Scientist: What is the target, and what is its site like?

Colleague: It is a bacterial phospholipase D. The site spans an acidic helix and neighbouring strands and loops. Everything said here about structures and binding comes from computation, not measurement.

Scientist: The target sequence is MARERLSGERPPQRNVPLRLIRNHDHYLEVIERGIRSAKVSVWIATANLKDVHVEAPVGTRARARGRYVSLFEELGEAAQRGVEVRILHGGPPSRVLAARLRAPGRRKAGDEVVELRRCVRVHLKMIAIDGSQLYLGSANFTGAGLGAKAEGRRNFEAGVLTTDDLLLDEMQEEFDAIWSGSRCAGCKLRSECPKPIDLLTRR

The starting minibinder, our first incumbent, is MKRISILKLRKLIREAKVKRVYEVITKDDRGRPFKSIAVEIEDPEGRTFYIIAEDKASAKRLEKVLKEEGLL

Predicted structure:
Amino acid sequence: MARERLSGERPPQRNVPLRLIRNHDHYLEVIERGIRSAKVSVWIATANLKDVHVEAPVGTRARARGRYVSLFEELGEAAQRGVEVRILHGGPPSRVLAARLRAPGRRKAGDEVVELRRCVRVHLKMIAIDGSQLYLGSANFTGAGLGAKAEGRRNFEAGVLTTDDLLLDEMQEEFDAIWSGSRCAGCKLRSECPKPIDLLTRR
Amino acid sequence: MKRISILKLRKLIREAKVKRVYEVITKDDRGRPFKSIAVEIEDPEGRTFYIIAEDKASAKRLEKVLKEEGLL
């Protein structure tokens, strides 16, 4: 019979594939090579959430012309193509992003859209792509955090990229527990919560 | 059908009798049909449970777990 680990016992160490990324590497690895390559899903957990403007995709005429686009618009287009996009955020969206979300013609019922849910206790900085690549680090989903600003304006950030199956399972489980509202039962901050997630799932 | 984590699923697949693994059409958060994977499991008392991945990311994870265990 397998014995369950006692409380306070450290799990055994194991080797995992891990790449450290810093600063502008976030733009190259998380946005350009990560989010833009997504075919199945993009799950984002962030404390702060802003409208992120990025260079147009590599290999496009818009990129060759130096154009910038909203990453949220790109996520919306990916969602319309069937990519599952989910965003958990702790703080309110920036005013610019909130205005974009309220714009006429952007609210759709029944279509694949970028879904946002808010839990004030989210302080994670996590991006899981296609259930196969995980970013975990310091960078919020903001232009300054993801290195989408000029060098003199971007934040100093660090994080790791991994394809490890168990780390992906653990972090997607945590994301899902919050996303589903399972953490709302027993939450001590419920009276301060603007929109408890478990109310979204109780119809 | 109840929501189950992939971590609990890994443990369940190793400890229970997996009867079937099959494709199923289910619905995503928006009510759109998508192809997912279902696992039929028998407990020690002979009762059958069905586990279906309810989103695309979880279906991808379930597929990897089943391949790792030689069930897909």

Is the binder substitution D55->G favourable or unfavourable?

Colleague: Unfavourable, by prediction. In its loop, D55 rests against target W43, E84 and R86, forming a salt bridge with R86. The glycine variant cannot be placed reliably, perhaps because the loop becomes too flexible.

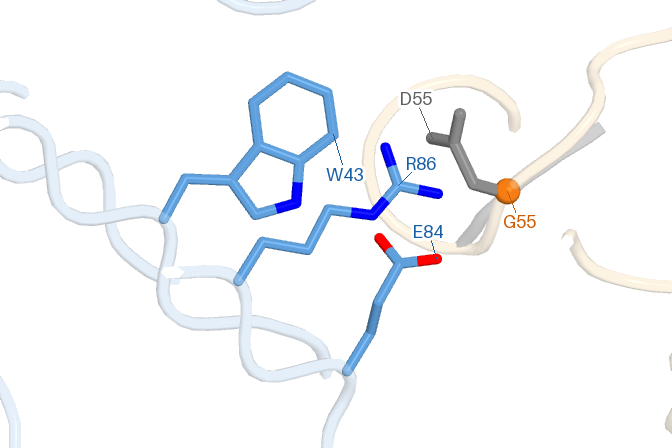
D55->G beside target W43, E84 and R86, with the old side chain gray, the new orange and target residues blue. Each close-up shows one of several predicted models, with close polar atoms joined by dashes; the text follows the consensus of the predictions, so the two can differ.

Scientist: Would you label I6->K with A57->V beneficial, detrimental or neutral?

Colleague: Strongly detrimental in the model, with no dependable pose. Binder I6, in helix 1, normally touches target D169. Binder A57, in helix 2, sits against target W43 while its backbone hydrogen-bonds to E84. Valine may crowd that spot, but the two substitutions cannot be separated.

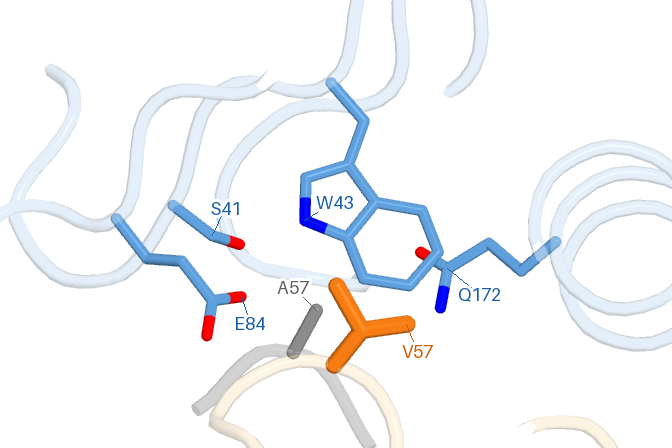
A57->V laid onto the incumbent's pose, with target S41, W43, E84 and Q172.

Scientist: How does I6->F stack up against the incumbent?

Colleague: Roughly level in predicted binding, so it is not kept. The pose shifts, yet phenylalanine still lies against target D169, suggesting room for a larger side chain.

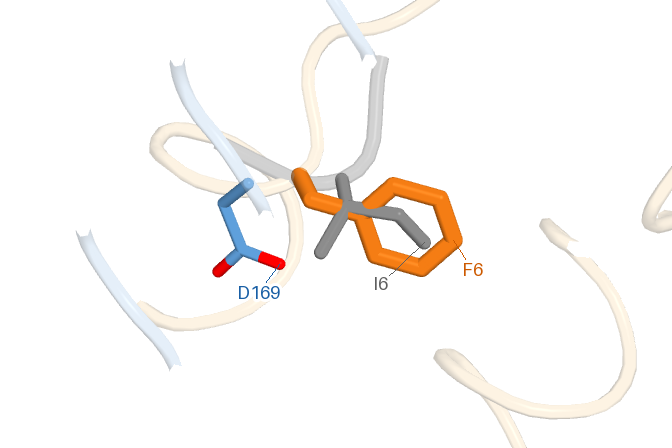
I6->F beside target D169.

Scientist: Does a variant with S5->T, D28->N and D29->S bind more poorly?

Colleague: No, computed binding is comparable, and the incumbent stays. T5 touches target E173 but loses serine's hydrogen bond. N28 removes a negative charge near target E112. S29 gives up a salt bridge to target R86 and replaces repulsion from E115 with a hydrogen bond. Gains and losses may cancel.

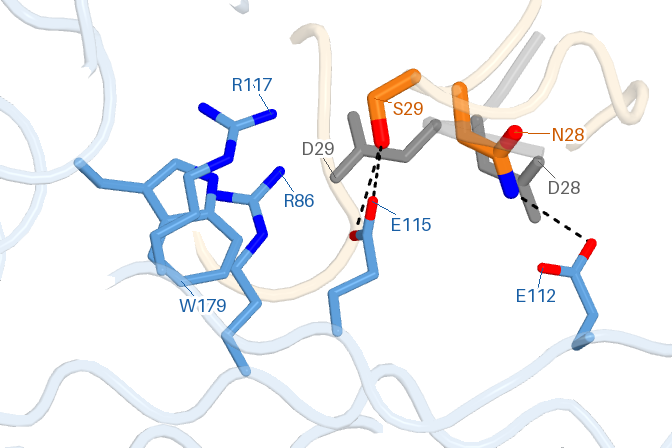
D29->S and D28->N with target R86, E112 and E115.

Scientist: With R3->G, L7->I and D55->L, does the binder hold on more tightly?

Colleague: Seemingly not; its predicted grip loosens greatly, and its placement becomes uncertain. Glycine cannot make R3's salt bridge to target D176, nor leucine D55's to target R86. L7's fit against target D169 and E170 may change too. No single substitution can be blamed.

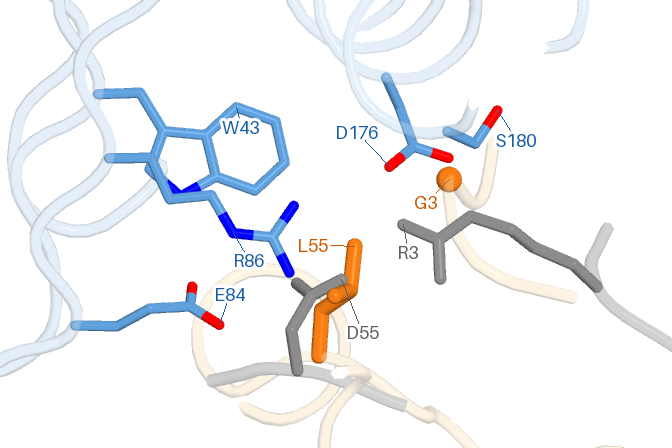
D55->L and R3->G with target W43, E84, R86 and D176.

Scientist: Do R32->G, D55->N and R61->K make the binder less effective?

Colleague: No, it is modelled as about equally effective, and they are not kept. G32 loses the salt bridge to target E112, while N55 still touches target W43 and R86. K61 retains only the bridge to target D169 from arginine's wider network. The pose shifts, bringing binder I6 against target D165, which may compensate.

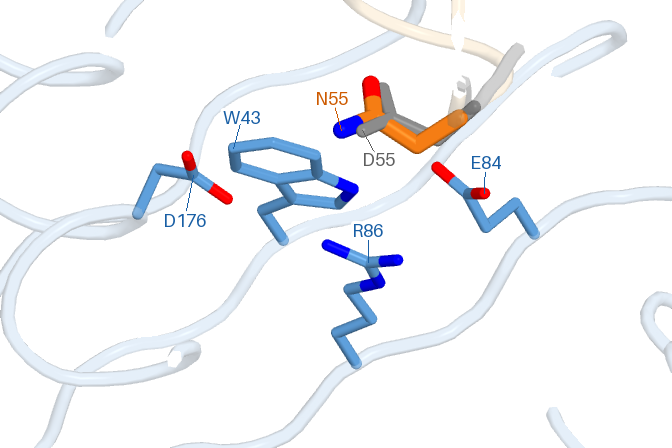
D55->N with target W43, E84, R86 and D176.

Scientist: Is R3->K with K56->E favourable or unfavourable?

Colleague: Very unfavourable, by prediction, with no trustworthy pose. Binder R3 pairs with target D176, while K56 hydrogen-bonds to the backbone of target G82 and lies against E84. Glutamate might be repelled by E84, although the shorter K3 could also matter.

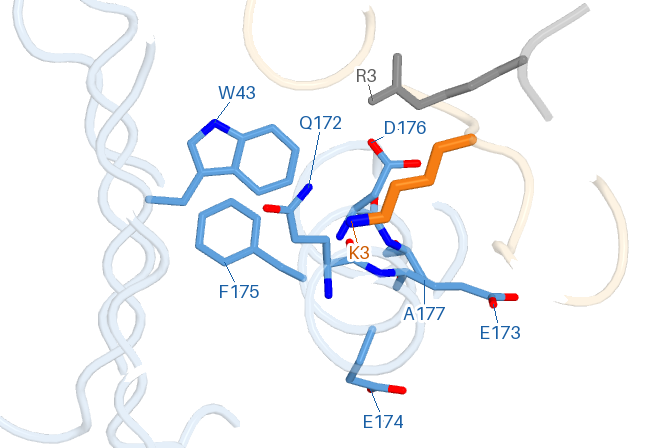
R3->K laid onto the incumbent's pose, with target W43, E173 and D176.

Scientist: Which label fits A57->K: beneficial, detrimental or neutral?

Colleague: Strongly detrimental, the computation says. This substitution alone leaves the binder without a convincing pose. Alanine probably fills a tight space against target W43, where lysine would disrupt the backbone hydrogen bond to target E84.

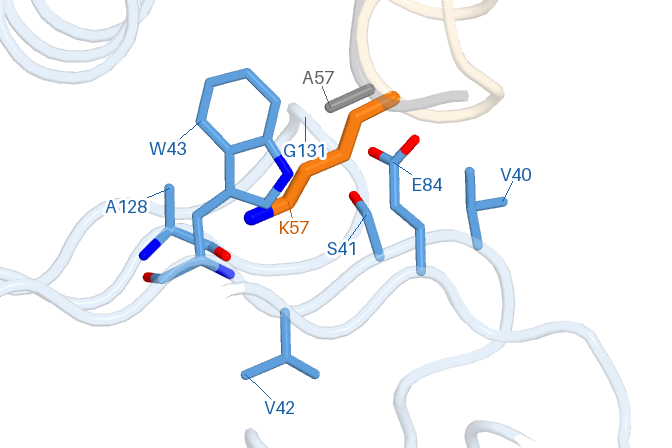
A57->K laid onto the incumbent's pose, with target S41, W43, E84 and G131.

Scientist: How does a trial of D29->S, R30->Q and K60->V compare?

Colleague: Ahead in predicted binding, so it becomes the incumbent. S29 again hydrogen-bonds to target E115. Q30 trades a salt bridge with target E115 for contact with E112. In helix 2, K60 only grazes target D130, whereas V60 settles against G131. Closer packing may help, but credit belongs to the group.

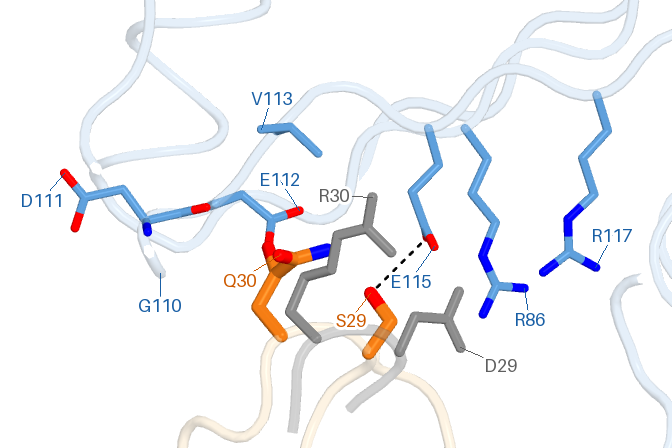
R30->Q and D29->S with target R86, E112 and E115.

Scientist: Does adding K8->E and R47->E make it bind more poorly?

Colleague: No, it is expected to bind more strongly, and both carry forward. Neither position, in helix 1 and strand 3 respectively, steadily touches the target before or after. Elsewhere, binder K64 gains packing against target D165, while binder R3 loses its bridge to target D176 and its repulsion from R86. The contacts do not clearly explain the gain.

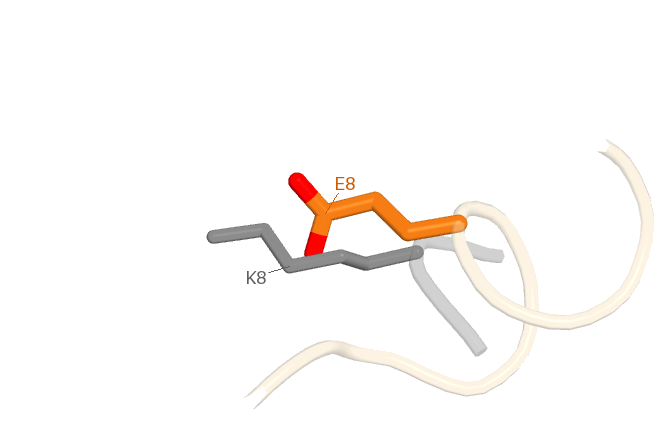
K8->E, with no target residue close enough to draw.

Scientist: Do L7->R and R61->M give a tighter hold?

Colleague: Seemingly not; the modelled grip is far looser. L7 lies along target D169, E170 and E173, whereas R7 touches target L166 and approaches the like-charged target R14. Methionine keeps some packing but loses R61's salt bridges to target D165 and D169 and hydrogen bonds to the G131 and D165 backbones. The pose shifts, and binder R10 also loses its bridge to target D169.

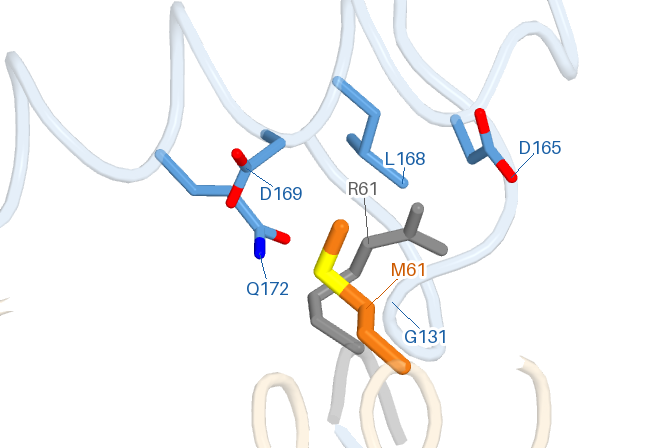
R61->M with target G131, D165, L168, D169 and Q172.

Scientist: Do I6->A, A57->I and R61->K render the binder less effective?

Colleague: Yes, far less, by prediction. A6 touches target D165 and hydrogen-bonds through its backbone to D169. I57 still meets target W43 but loses the backbone bond to E84, and K61 keeps only the bridge to target D169. The pose shifts, and binder L7 loses its packing. Since an earlier combination tolerates K61, bulk at 57 is a plausible, unproven cause.

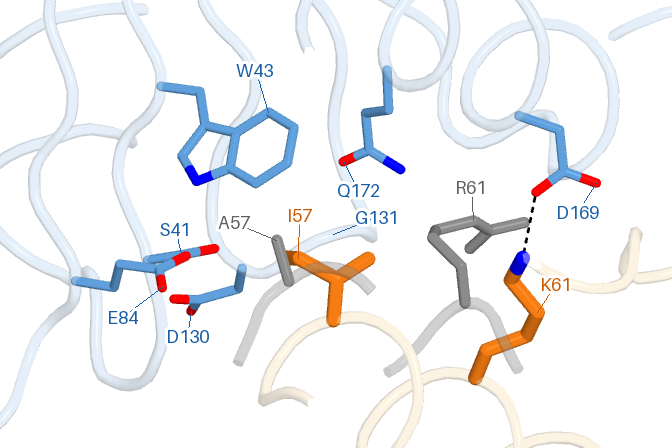
R61->K and A57->I with target W43, E84, G131 and D169.

Scientist: Is D55->S favourable or unfavourable?

Colleague: Favourable in the model, and it joins the incumbent. Serine gives up the bridge to target R86 and only brushes W43, but removes a negative charge near target E84 and D176. Binder S58 gains a hydrogen bond to target D176. Glycine removes that charge too yet fares worse, so serine may relieve repulsion while preserving the loop's shape.

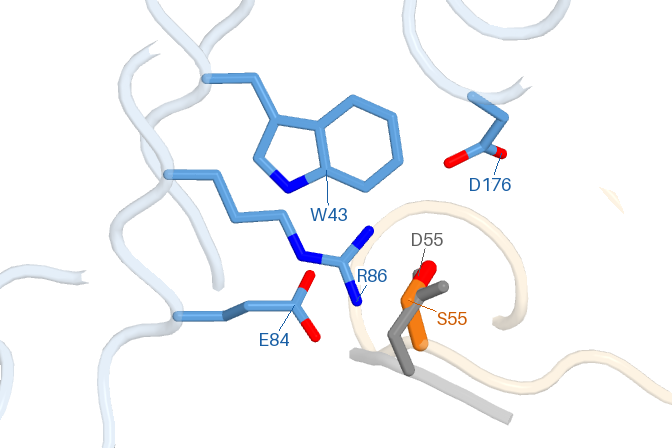
D55->S with target W43, E84, R86 and D176.

Scientist: Is E40->D beneficial, detrimental or neutral?

Colleague: Neutral, as computed, and not kept. Neither acid at this binder strand position steadily contacts the target. New contacts elsewhere, including a bridge from binder R32 to target E112, bring no clear gain.

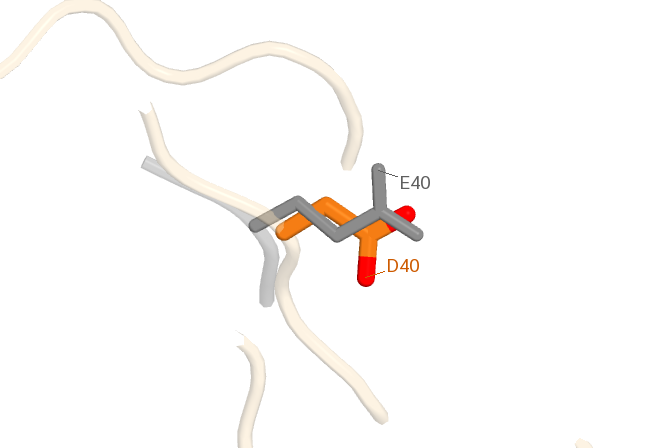
E40->D, with no target residue close enough to draw.

Scientist: Where do Q30->R, A38->G and A57->S stand against the incumbent?

Colleague: Roughly level in predicted binding, so the incumbent stays. Q30 skims the surface, whereas R30 hydrogen-bonds to the backbone of target D111 and touches V113 and E115. Binder position 38 stays out of steady contact. S57 preserves alanine's contacts and adds hydrogen bonds to target S41 and Q172, suggesting serine is small enough to fit.

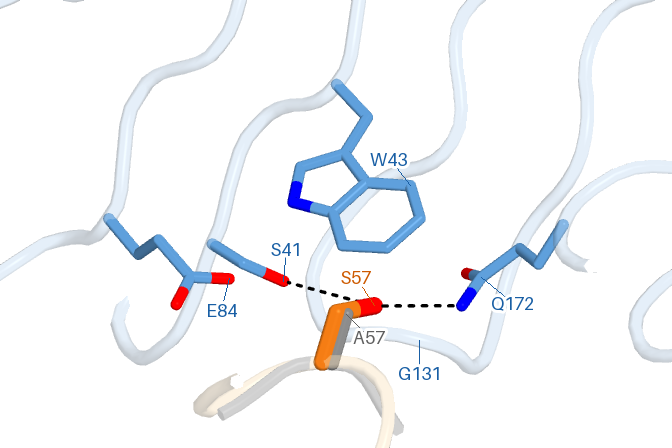
A57->S with target S41, W43, E84 and Q172.

Scientist: Does a variant with D43->S, E54->P and K64->R bind more poorly?

Colleague: No, expected binding is comparable, and it is not adopted. Binder position 43 has no steady contact either way, and the loop's P54 just reaches target R86. R64 keeps lysine's salt bridge to target D165, so either positive side chain seems to serve.

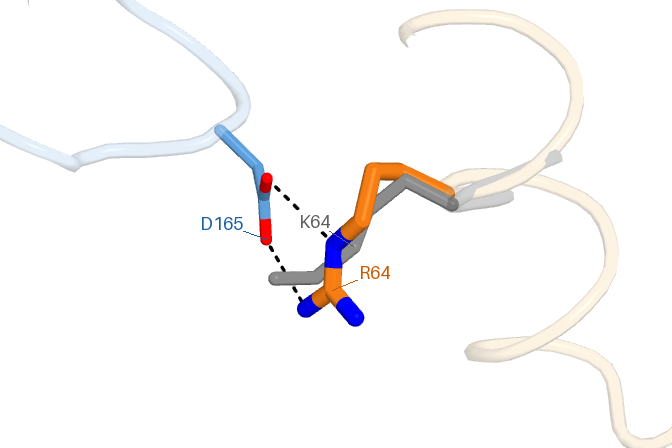
K64->R beside target D165.

Scientist: Which design is best overall?

Colleague: The one carrying K8->E, D29->S, R30->Q, R47->E, D55->S and K60->V. It is predicted to bind far better than the start, with a confidently modelled interface. Its sequence is MKRISILELRKLIREAKVKRVYEVITKDSQGRPFKSIAVEIEDPEGETFYIIAESKASAVRLEKVLKEEGLL

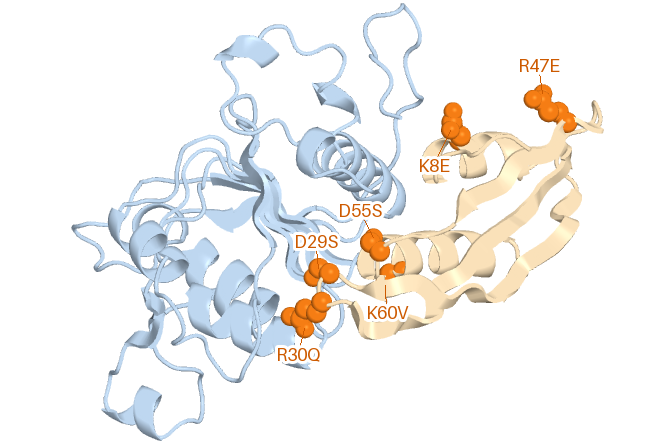
The final complex, with the target pale blue, the binder pale orange and side chains that differ from the start as orange spheres.

Scientist: What does this target want from a binder?

Colleague: The predictions favour positive side chains at binder positions 10, 61 and 64, facing target D165 and D169, with arginine making the richest network at 61. Binder I6 and L7 pack along that acidic helix, S5 and S58 hydrogen-bond to it, and V60 covers target G131. Binder K56 and a small residue at 57, alanine or serine, hold helix 2 against target E84 and W43. At binder position 55, serine fares best among those tried.

They argue against bulk at binder position 57 and glycine at 55. Glutamate at 56, leucine at 55, arginine at 7, methionine at 61 and replacements for R3 also deserve caution, though that evidence comes only from combined substitutions.